Shaping a nanobody to a Pseudomonas carrier domain

How does a protein take hold of a surface where greasy side chains sit right beside acids? Our site, on a carrier domain-containing protein from Pseudomonas, mixes leucines and methionines with aspartate, glutamate and serine across helices and loops. A binder has to cover the hydrophobic parts without stranding the polar groups, which lose their water when buried.

Here is the target: MSFDTKMVDRHTVLAQVNHLMKEVAPQSVQDNPNLSFLEAGIDSMKLMLLVTRLEDQFQVEFQTDHLAPQFLGSPASVTALLLDHYLTV

And here is the starting nanobody: DVQLVESGGGLVQPGGSLRLSCAYSGSIDSIYSADWYRQAPGKERELVAGIATGGSGYADSTNYADSVKGRFTISRDSAKNTVYLQMNSLKPEDTAVYYCNALIFVRGRGYNYWGQGTQVTVSS

Structure prediction before any mutation:
């Protein structure tokens, strides 16, 4: 490895997503990664903030096709999106 | 040039019903989500209900404040770019100005838009 050894696994990414959820919505439900952000208590304003925080945390810019609930709708879907499309080598 | 237009507020007796509408206009590719908030005089604005579009092949997601569960229903008509709040079994404590907020993507950027509010008064 010519670079630092960054942990890029599902549990680590999901934990970071949950941490950002807690920062933007301290009372959000976080024990079900398949629960949608809206059902977890993240309204439209907090969701926009969350997307911005995700882009900053992971140093990514989500493509327009990924700005949709099937990709950004839950902690699990965001984690999968990041692993499959943004955090790959 | 995106605008939200709210309607459906008014005066109603306890136990009555109202349906609020929030219509979007302008150059819009789609809505991502929309919320209804309310604010009574001297109180903080609070979330009432939210809906996130499920997209093609997916069901919409909804959420409600505990105080309105079972009485209020949020829904949308994507063909009309309108979000509804059906309010049943209204109580005096539901008296407030109701605001619609929407997360809308325009050319790949997300924005939150607000309506000007509609007054709901529940009075015996």
């Amino acid at each position: 490895m010519s670079f630092d050894t960054k942990m890029v696994d599902r549990h680590t990414v999901l934990a970071q997503v949950n941490h950002l959820m807690k920062e933007v919505a301290p009372q959000s439900v976080q024990d079900n990664p398949n629960l949608s952000f809206l059902e977890a208590g993240i309204d439209s304003m907090k969701l926009m903030l969350l997307v911005t925080r995700l882009e900053d945390q992971f140093q990514v810019e989500f493509q327009t096709d990924h700005l949709a609930p099937q990709f950004l709708g839950s902690p699990a879907s965001v984690t999968a999106l990041l692993l499959d499309h943004y955090l790959t080598v | 040039d995106v605008q939200l237009v709210e309607s459906g507020g008014g005066l109603v007796q306890p136990g009555g019903s109202l349906r609020l509408s929030c219509a979007y206009s302008g150059s819009i590719d789609s809505i991502y989500s929309a919320d209804w908030y309310r604010q009574a005089p001297g109180k903080e604005r609070e979330l009432v209900a939210g809906i996130a579009t499920g997209g093609s092949g997916y069901a919409d997601s909804t959420n409600y404040a505990d105080s309105v569960k079972g009485r209020f229903t949020i829904s949308r008509d994507s063909a009309k770019n309108t979000v509804y709040l059906q309010m049943n079994s209204l109580k005096p404590e539901d008296t407030a100005v109701y605001y619609c907020n929407a997360l809308i993507f325009v050319r790949g950027r997300g924005y939150n838009y607000w309506g000007q509010g509609t007054q709901v008064t529940v009075s015996s």

All the structures and binding effects we discuss come from computer prediction, with no laboratory measurement behind them. Numbering runs sequentially along each chain, without an antibody scheme. Every swap is in the nanobody, and each variant is compared with the parent sequence, meaning the best design up to that point.

We begin with Gly50→Ser, Asn101→Tyr and Phe105→Leu. Gly50, in CDR2, grazes the target's Leu38. In CDR3, Asn101 lies lightly against the target's Ser44 and Met45, and Phe105 rests on its Leu67. The predicted effect is negative. No reliable bound arrangement emerges, so we have no new contacts to inspect and cannot single out a swap.

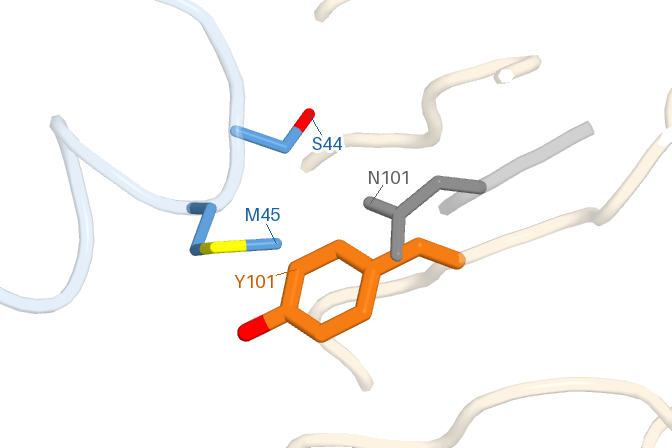
Asn101→Tyr beside the target's Ser44 and Met45, with the old side chain gray, the new one orange and target residues blue. These views use one predicted model apiece and draw its polar contacts as dashes; the text goes by what most predictions agree on, which may be fewer bonds.

Next come Ala34→Pro, Gly50→Arg and Leu103→Met. Ala34, in CDR1, just reaches the target's Ser44, Gly50 skims its Leu38, and Leu103, in CDR3, leans on its Leu47 and Met48. Here the predicted effect is negative, and the placement is uncertain. Proline restricts the backbone and arginine needs far more room than glycine, so either might disturb the fit.

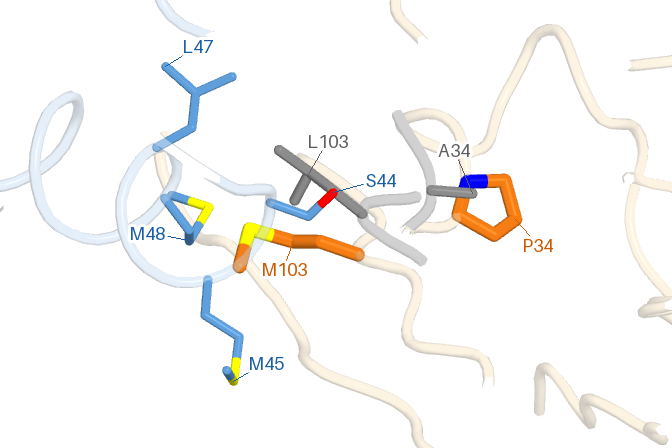
Leu103→Met and Ala34→Pro, overlaid on the parent pose, with the target's Ser44, Met45, Leu47 and Met48.

Now take Phe105→Leu alone, replacing the ring that lies on the target's Leu67. Its predicted effect is negative, with no dependable model of the complex. Since leucine is also hydrophobic, the position probably needs the reach or flat face of phenylalanine as well.

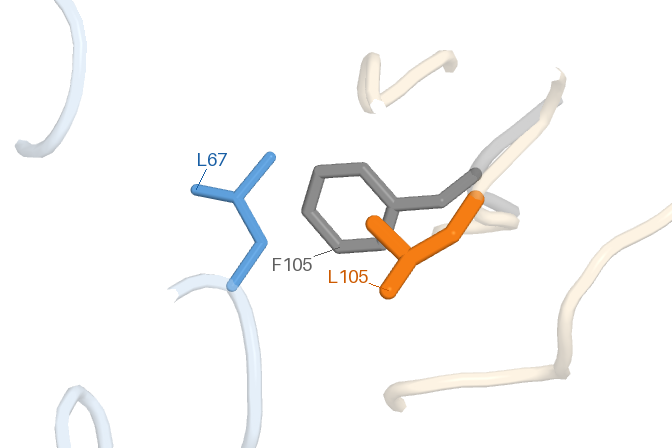
Phe105→Leu with the target's Leu67.

Ile51→Trp changes a CDR2 residue that only brushes the target's Leu38. The predicted effect is negative, and the binding geometry is unclear. So faint a contact explains little, though the bulky indole may be hard to accommodate within the nanobody itself.

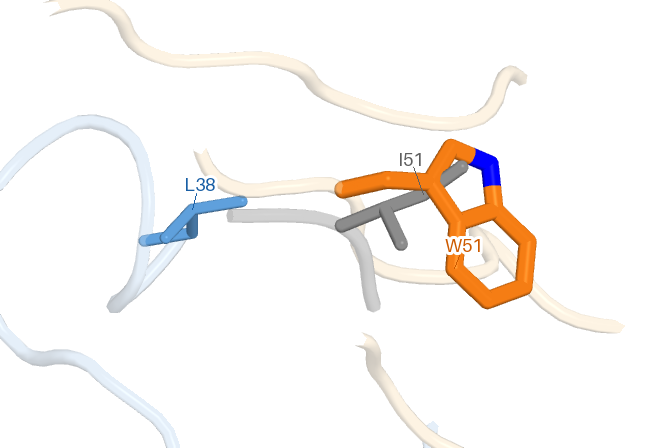
Ile51→Trp with the target's Leu38.

Asn101→Met and Gly108→Gln both alter CDR3. Asn101 sits at the fringe of the target's Ser44 and Met45, and Gly108 at the fringe of its Thr64 and Leu67. Together they have a negative predicted effect. Without a trustworthy complex, the contacts cannot tell us why.

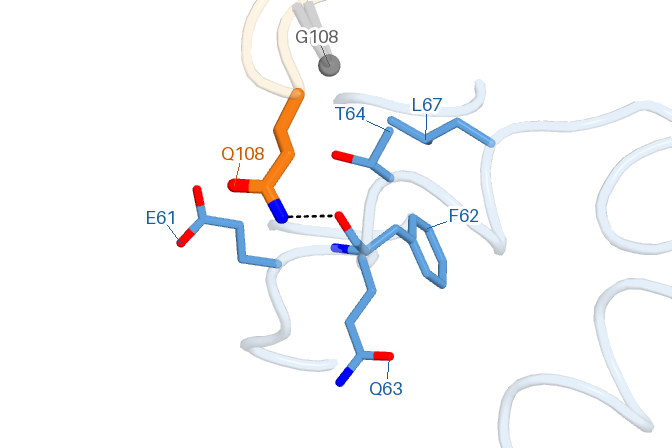
Gly108→Gln with the target's stretch from Glu61 to Thr64, and Leu67.

Consider Leu103→Ile with Gly108→Asp. The leucine covers the target's Leu47 and Met48, while the glycine passes near its Thr64 and Leu67. The predicted effect is strongly negative, and the nanobody finds no convincing position. Isoleucine branches closer to the backbone, and aspartate may bring negative charge toward the target's Glu61; either could be costly.

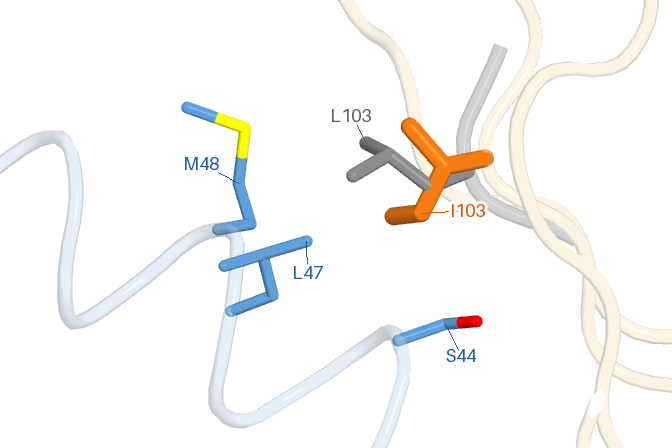
Leu103→Ile, overlaid on the parent pose, with the target's Ser44, Leu47 and Met48.

Asp35→Pro arrives with Tyr58→Ser. Asp35, in CDR1, hydrogen-bonds to both the side chain and backbone of the target's Ser44, while pressing against the like-charged Asp43 next door. Tyr58, in CDR2, lies on the target's Gln70. We get a large negative predicted effect and no credible pose. Any relief from charge repulsion is presumably outweighed by lost hydrogen bonds, backbone strain or the missing ring.

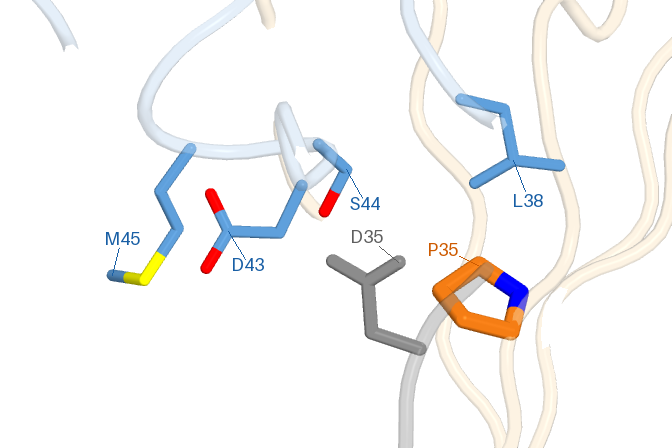
Asp35→Pro with the target's Leu38, Asp43, Ser44 and Met45.

The next variant combines Tyr32→Phe, Ala34→Met and Asn112→Gln. Tyr32, in CDR1, nestles among the target's Leu47, Leu67, Ala68, Pro69 and Leu72, hydrogen-bonding to the Leu72 backbone. Ala34 grazes the target's Ser44, and Asn112, in CDR3, bonds to that serine's backbone and touches the adjacent Met45. The predicted effect is strongly negative. The complex is poorly defined, leaving the cause open.

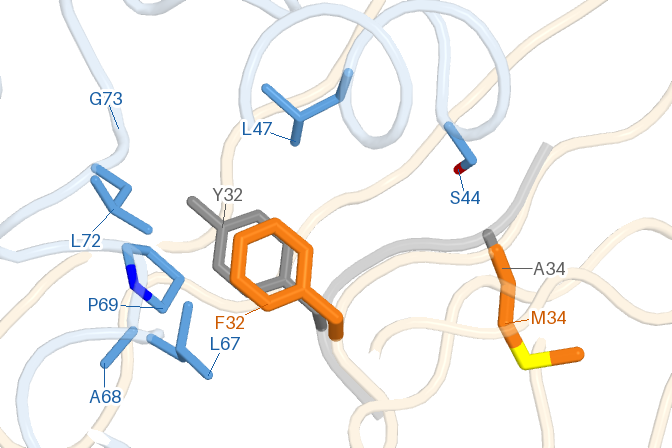
Tyr32→Phe and Ala34→Met, overlaid on the parent pose, with target residues including Ser44, Leu47, Leu67 and Leu72.

Now Tyr32→Phe is paired with Ile31→Phe and Gly108→Arg. Tyr32 occupies that same hydrophobic pocket, its neighbor Ile31 has no consistent target contact, and Gly108 skims the target's Thr64 and Leu67. The predicted effect is positive, and all three swaps enter the parent sequence.

Phe32 gives up the hydrogen bond but keeps the pocket contacts, so the hydroxyl appears dispensable. Phe31 still has no steady partner. Arg108 forms a salt bridge with the target's Glu61 and lies along its Leu67, which suits a long hydrocarbon stem with a positive tip. The nanobody's Asp29 also gains contact with the target's Thr64, and its Ser30 bonds to the target's Leu67 backbone. The salt bridge is an attractive explanation, but the credit belongs to the group.

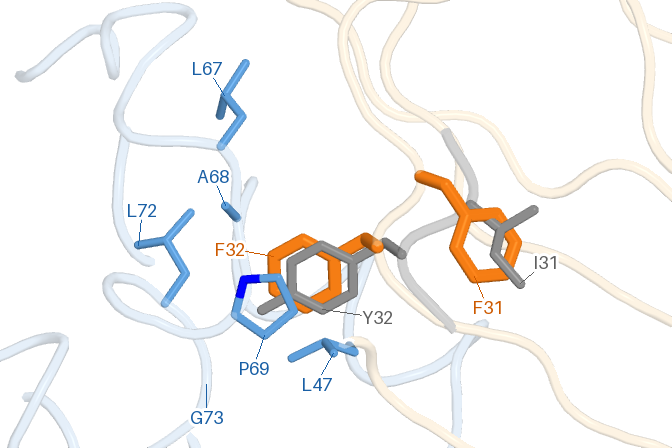
Tyr32→Phe and Ile31→Phe with the target's Leu47, Leu67, Ala68, Pro69, Leu72 and Gly73.

On this parent we try Ser30→Gly, Asp35→Glu and Phe105→Tyr. Ser30 makes that backbone bond, Asp35 holds the target's Ser44, and Phe105 now touches the target's Val51 as well as Leu67. The predicted effect is large and negative, with no secure placement. Glutamate may overshoot the serine, tyrosine may bury a hydroxyl, and glycine may loosen the loop.

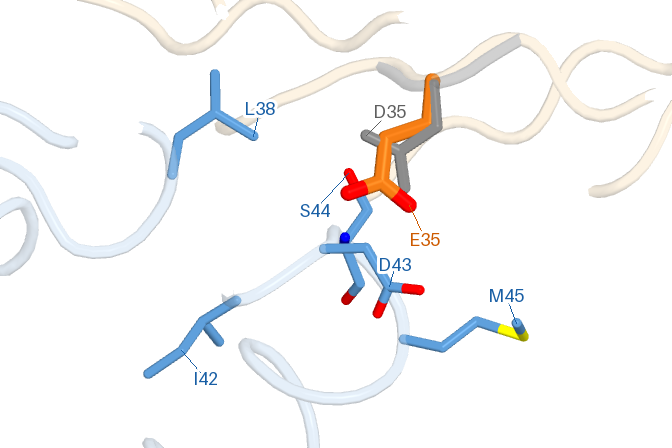
Asp35→Glu, overlaid on the parent pose, with the target's Leu38, Ile42, Asp43, Ser44 and Met45.

Phe32→Trp and Asn112→Tyr enlarge two interface residues. Phe32 fills the pocket, while Asn112 bonds to the target's Ser44 backbone and touches its Met45 and Met48. For this pair the predicted effect is sharply negative. No clear complex forms in the model, plausibly because one or both sites lack room.

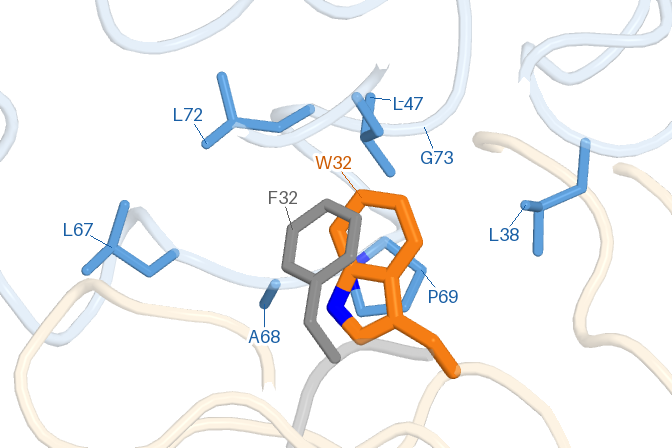
Phe32→Trp with target residues including Leu47, Leu67, Pro69 and Leu72.

Ala52→Leu changes a small CDR2 side chain that, in this parent, rests on the target's Pro69. The predicted effect is strongly positive, and the swap is carried forward. Leucine spans the target's Leu38, Pro69 and Gly73, and the nanobody's Ser61 gains a hydrogen bond to the target's Ser36. This swap stands alone, so it earns the credit, probably by filling hydrophobic space that alanine leaves open.

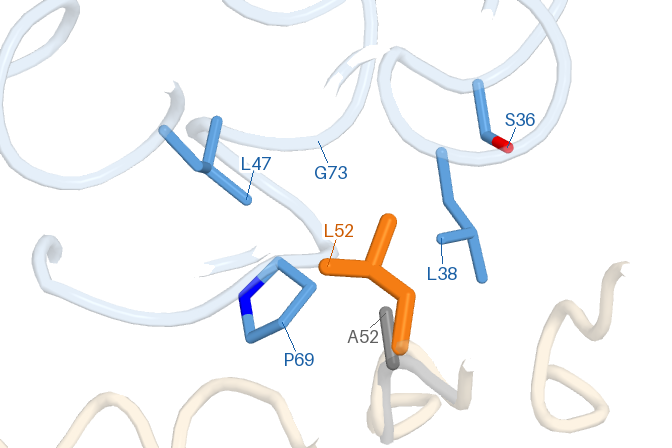
Ala52→Leu with the target's Ser36, Leu38, Leu47, Pro69 and Gly73.

Then we have Ser33→Gly, Gly50→Asp and Leu52→Gly. Ser33 hydrogen-bonds to the target's Ser44, Gly50 borders its Leu38, and Leu52 makes the contacts we just saw. The predicted effect is heavily negative, and the pose is unresolved. Removing a hydroxyl, emptying the leucine's space and placing an acid near a hydrophobic surface could all contribute.

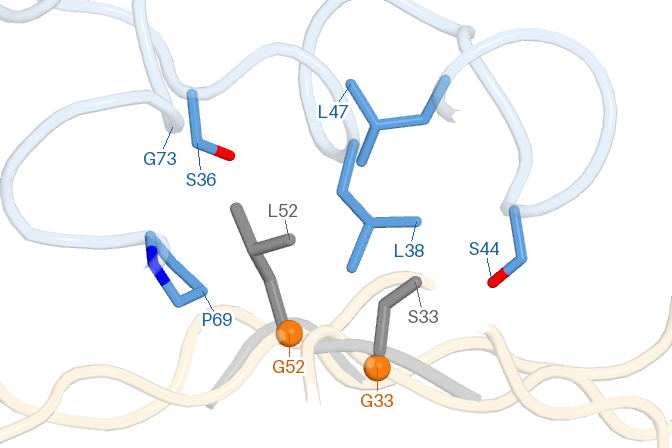
Leu52→Gly and Ser33→Gly, overlaid on the parent pose, with target residues including Leu38, Ser44, Pro69 and Gly73.

Ser56→Thr adds a methyl group to a CDR2 residue in passing contact with the target's Gln70. The predicted effect is essentially neutral, and the parent stays. Threonine has no lasting target contact, suggesting that this position contributes little.

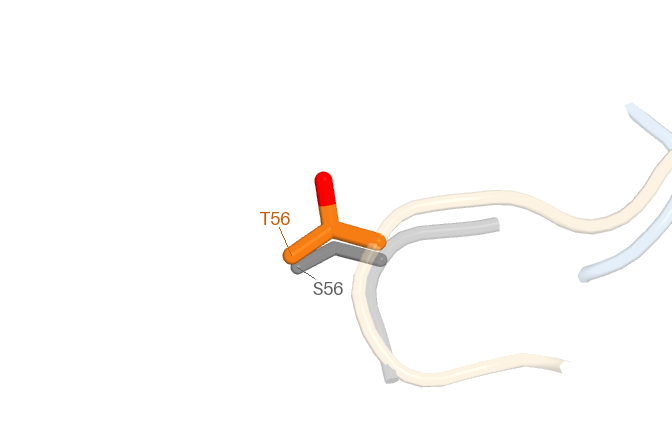
Ser56→Thr, with no target residue close enough to be drawn.

With Phe105→Asp, an acid replaces the ring lying on the target's Val51 and Leu67. A strongly negative predicted effect follows, without a believable binding mode. Those hydrophobic partners offer a carboxylate nothing in exchange for its water, and, as with leucine here, the broad ring is gone.

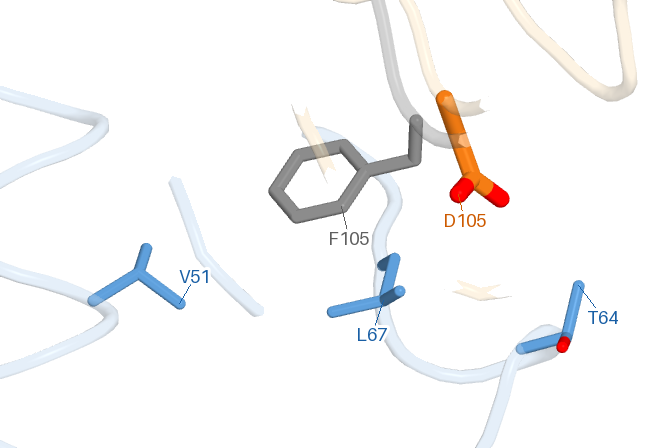
Phe105→Asp with the target's Val51, Thr64 and Leu67.

Thr53→Ile and Tyr58→His both sit in CDR2, where Thr53 grazes the target's Pro69 and Tyr58 now only brushes its Gln70. Their predicted effect is positive, and both join the parent sequence. Ile53 remains marginal, whereas His58 settles against the glutamine. A smaller polar ring may fit that edge better, although we cannot separate the two swaps.

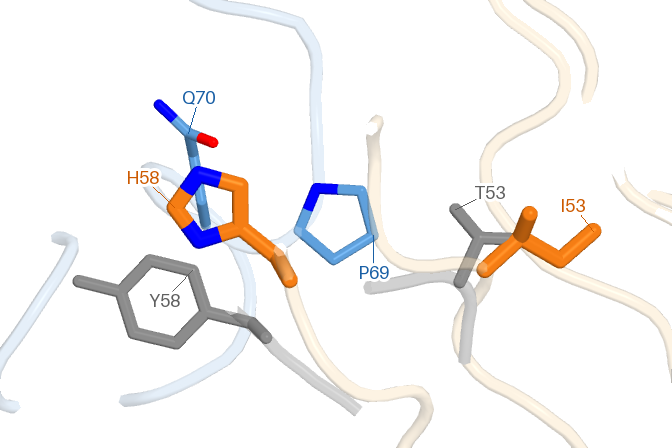
Tyr58→His and Thr53→Ile with the target's Pro69 and Gln70.

Take Ser30→Asn, Arg108→Gly and Asn112→Gln. Ser30 bonds to the target's Leu67 backbone. Arg108 pairs with the target's Glu61 and lies across its Gln63, Thr64 and Leu67. Asn112 bonds to the target's Ser44 backbone beside Met45 and Met48. The predicted effect is strongly negative. Asn30 and Gln112 preserve their predecessors' contacts, but Gly108 loses the salt bridge and nearly all the packing. That makes the missing arginine the likeliest cause, though it is not isolated.

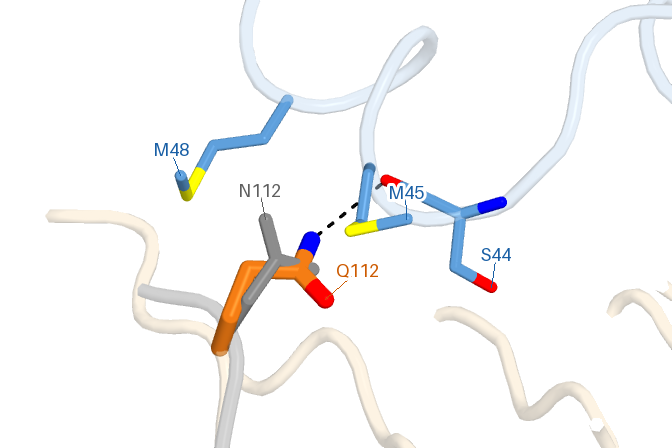
Asn112→Gln with the target's Ser44, Met45 and Met48.

Asp35→His comes with Leu52→Val. The aspartate bonds to the target's Ser44 beside Asp43, and the leucine bridges its Leu38, Pro69 and Gly73. The predicted effect is negative by a wide margin, and the docking is uncertain. Histidine removes the like-charge pairing but may miss the hydrogen bonds, while valine may be too short.

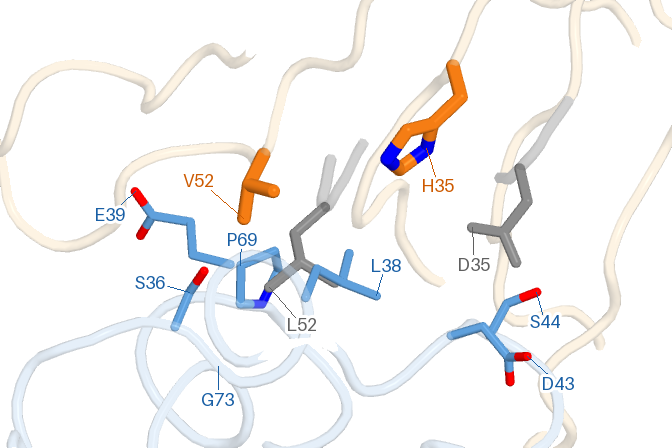
Leu52→Val and Asp35→His with target residues including Leu38, Asp43, Ser44, Pro69 and Gly73.

Phe32→Val shrinks the side chain seated among the target's Leu47, Leu67, Ala68, Pro69 and Leu72. Its predicted effect is strongly negative. Valine makes only glancing contact with the pocket. The nanobody's Ala34 gains a backbone bond to the target's Ser44 and its Phe105 reaches the target's Leu72, but Leu52 loses its packing on the target's Pro69, and His58 on Gln70. The ring seems both to fill the pocket and to position the surrounding loops.

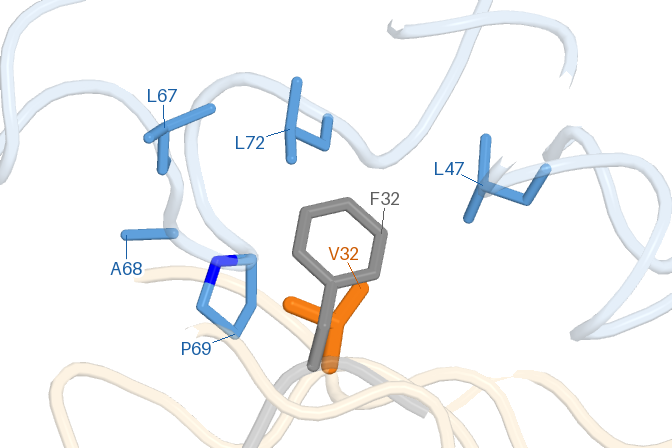
Phe32→Val with the target's Leu47, Leu67, Ala68, Pro69 and Leu72.

The best design therefore carries Ile31→Phe, Tyr32→Phe, Ala52→Leu, Thr53→Ile, Tyr58→His and Gly108→Arg. Its interface is modelled with confidence, and the predicted effect relative to the start is strongly positive.

Its sequence is: DVQLVESGGGLVQPGGSLRLSCAYSGSIDSFFSADWYRQAPGKERELVAGILIGGSGHADSTNYADSVKGRFTISRDSAKNTVYLQMNSLKPEDTAVYYCNALIFVRRRGYNYWGQGTQVTVSS

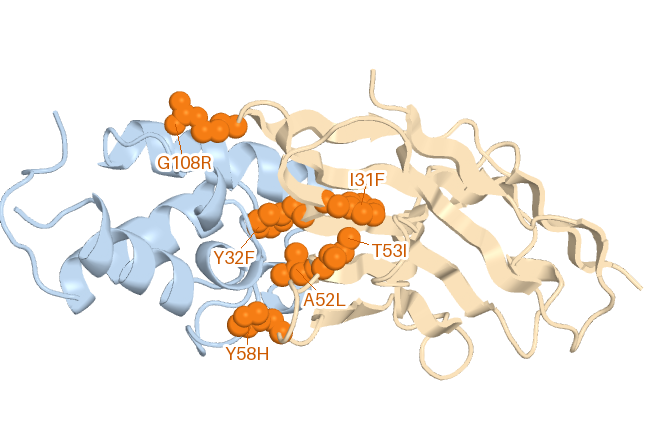
The whole final complex, with the target pale blue, the nanobody pale orange and side chains that differ from the start as orange spheres.

So what does this target want? The predictions favor hydrophobic side chains of well-matched size on the nanobody: phenylalanine at 32 in the target's pocket, leucine at 52 across its Leu38, Pro69 and Gly73, and phenylalanine at 105 against its Val51 and Leu67. Single swaps support each of these positions. Leu103 covers the target's Leu47 and Met48, and the framework residues Tyr37 and Trp114 cover its Met45.

On the polar side, the favored design surrounds the target's Ser44 with hydrogen bonds from Ser33, Asp35 and Asn112. Tyr37 bonds to the target's Asp43, Ser61 to its Ser36, and Ser30 and Asn63 to its backbone. At the edges, Arg108 reaches the target's Glu61 and His58 meets its Gln70.

The predictions argue against a small side chain at 32, leucine or an acid at 105, and tryptophan at 51. More tentatively, because those swaps come in groups, they discourage enlarging Gly50, shortening Leu52, removing Arg108 or replacing Asp35, however awkward its charge looks beside the target's Asp43.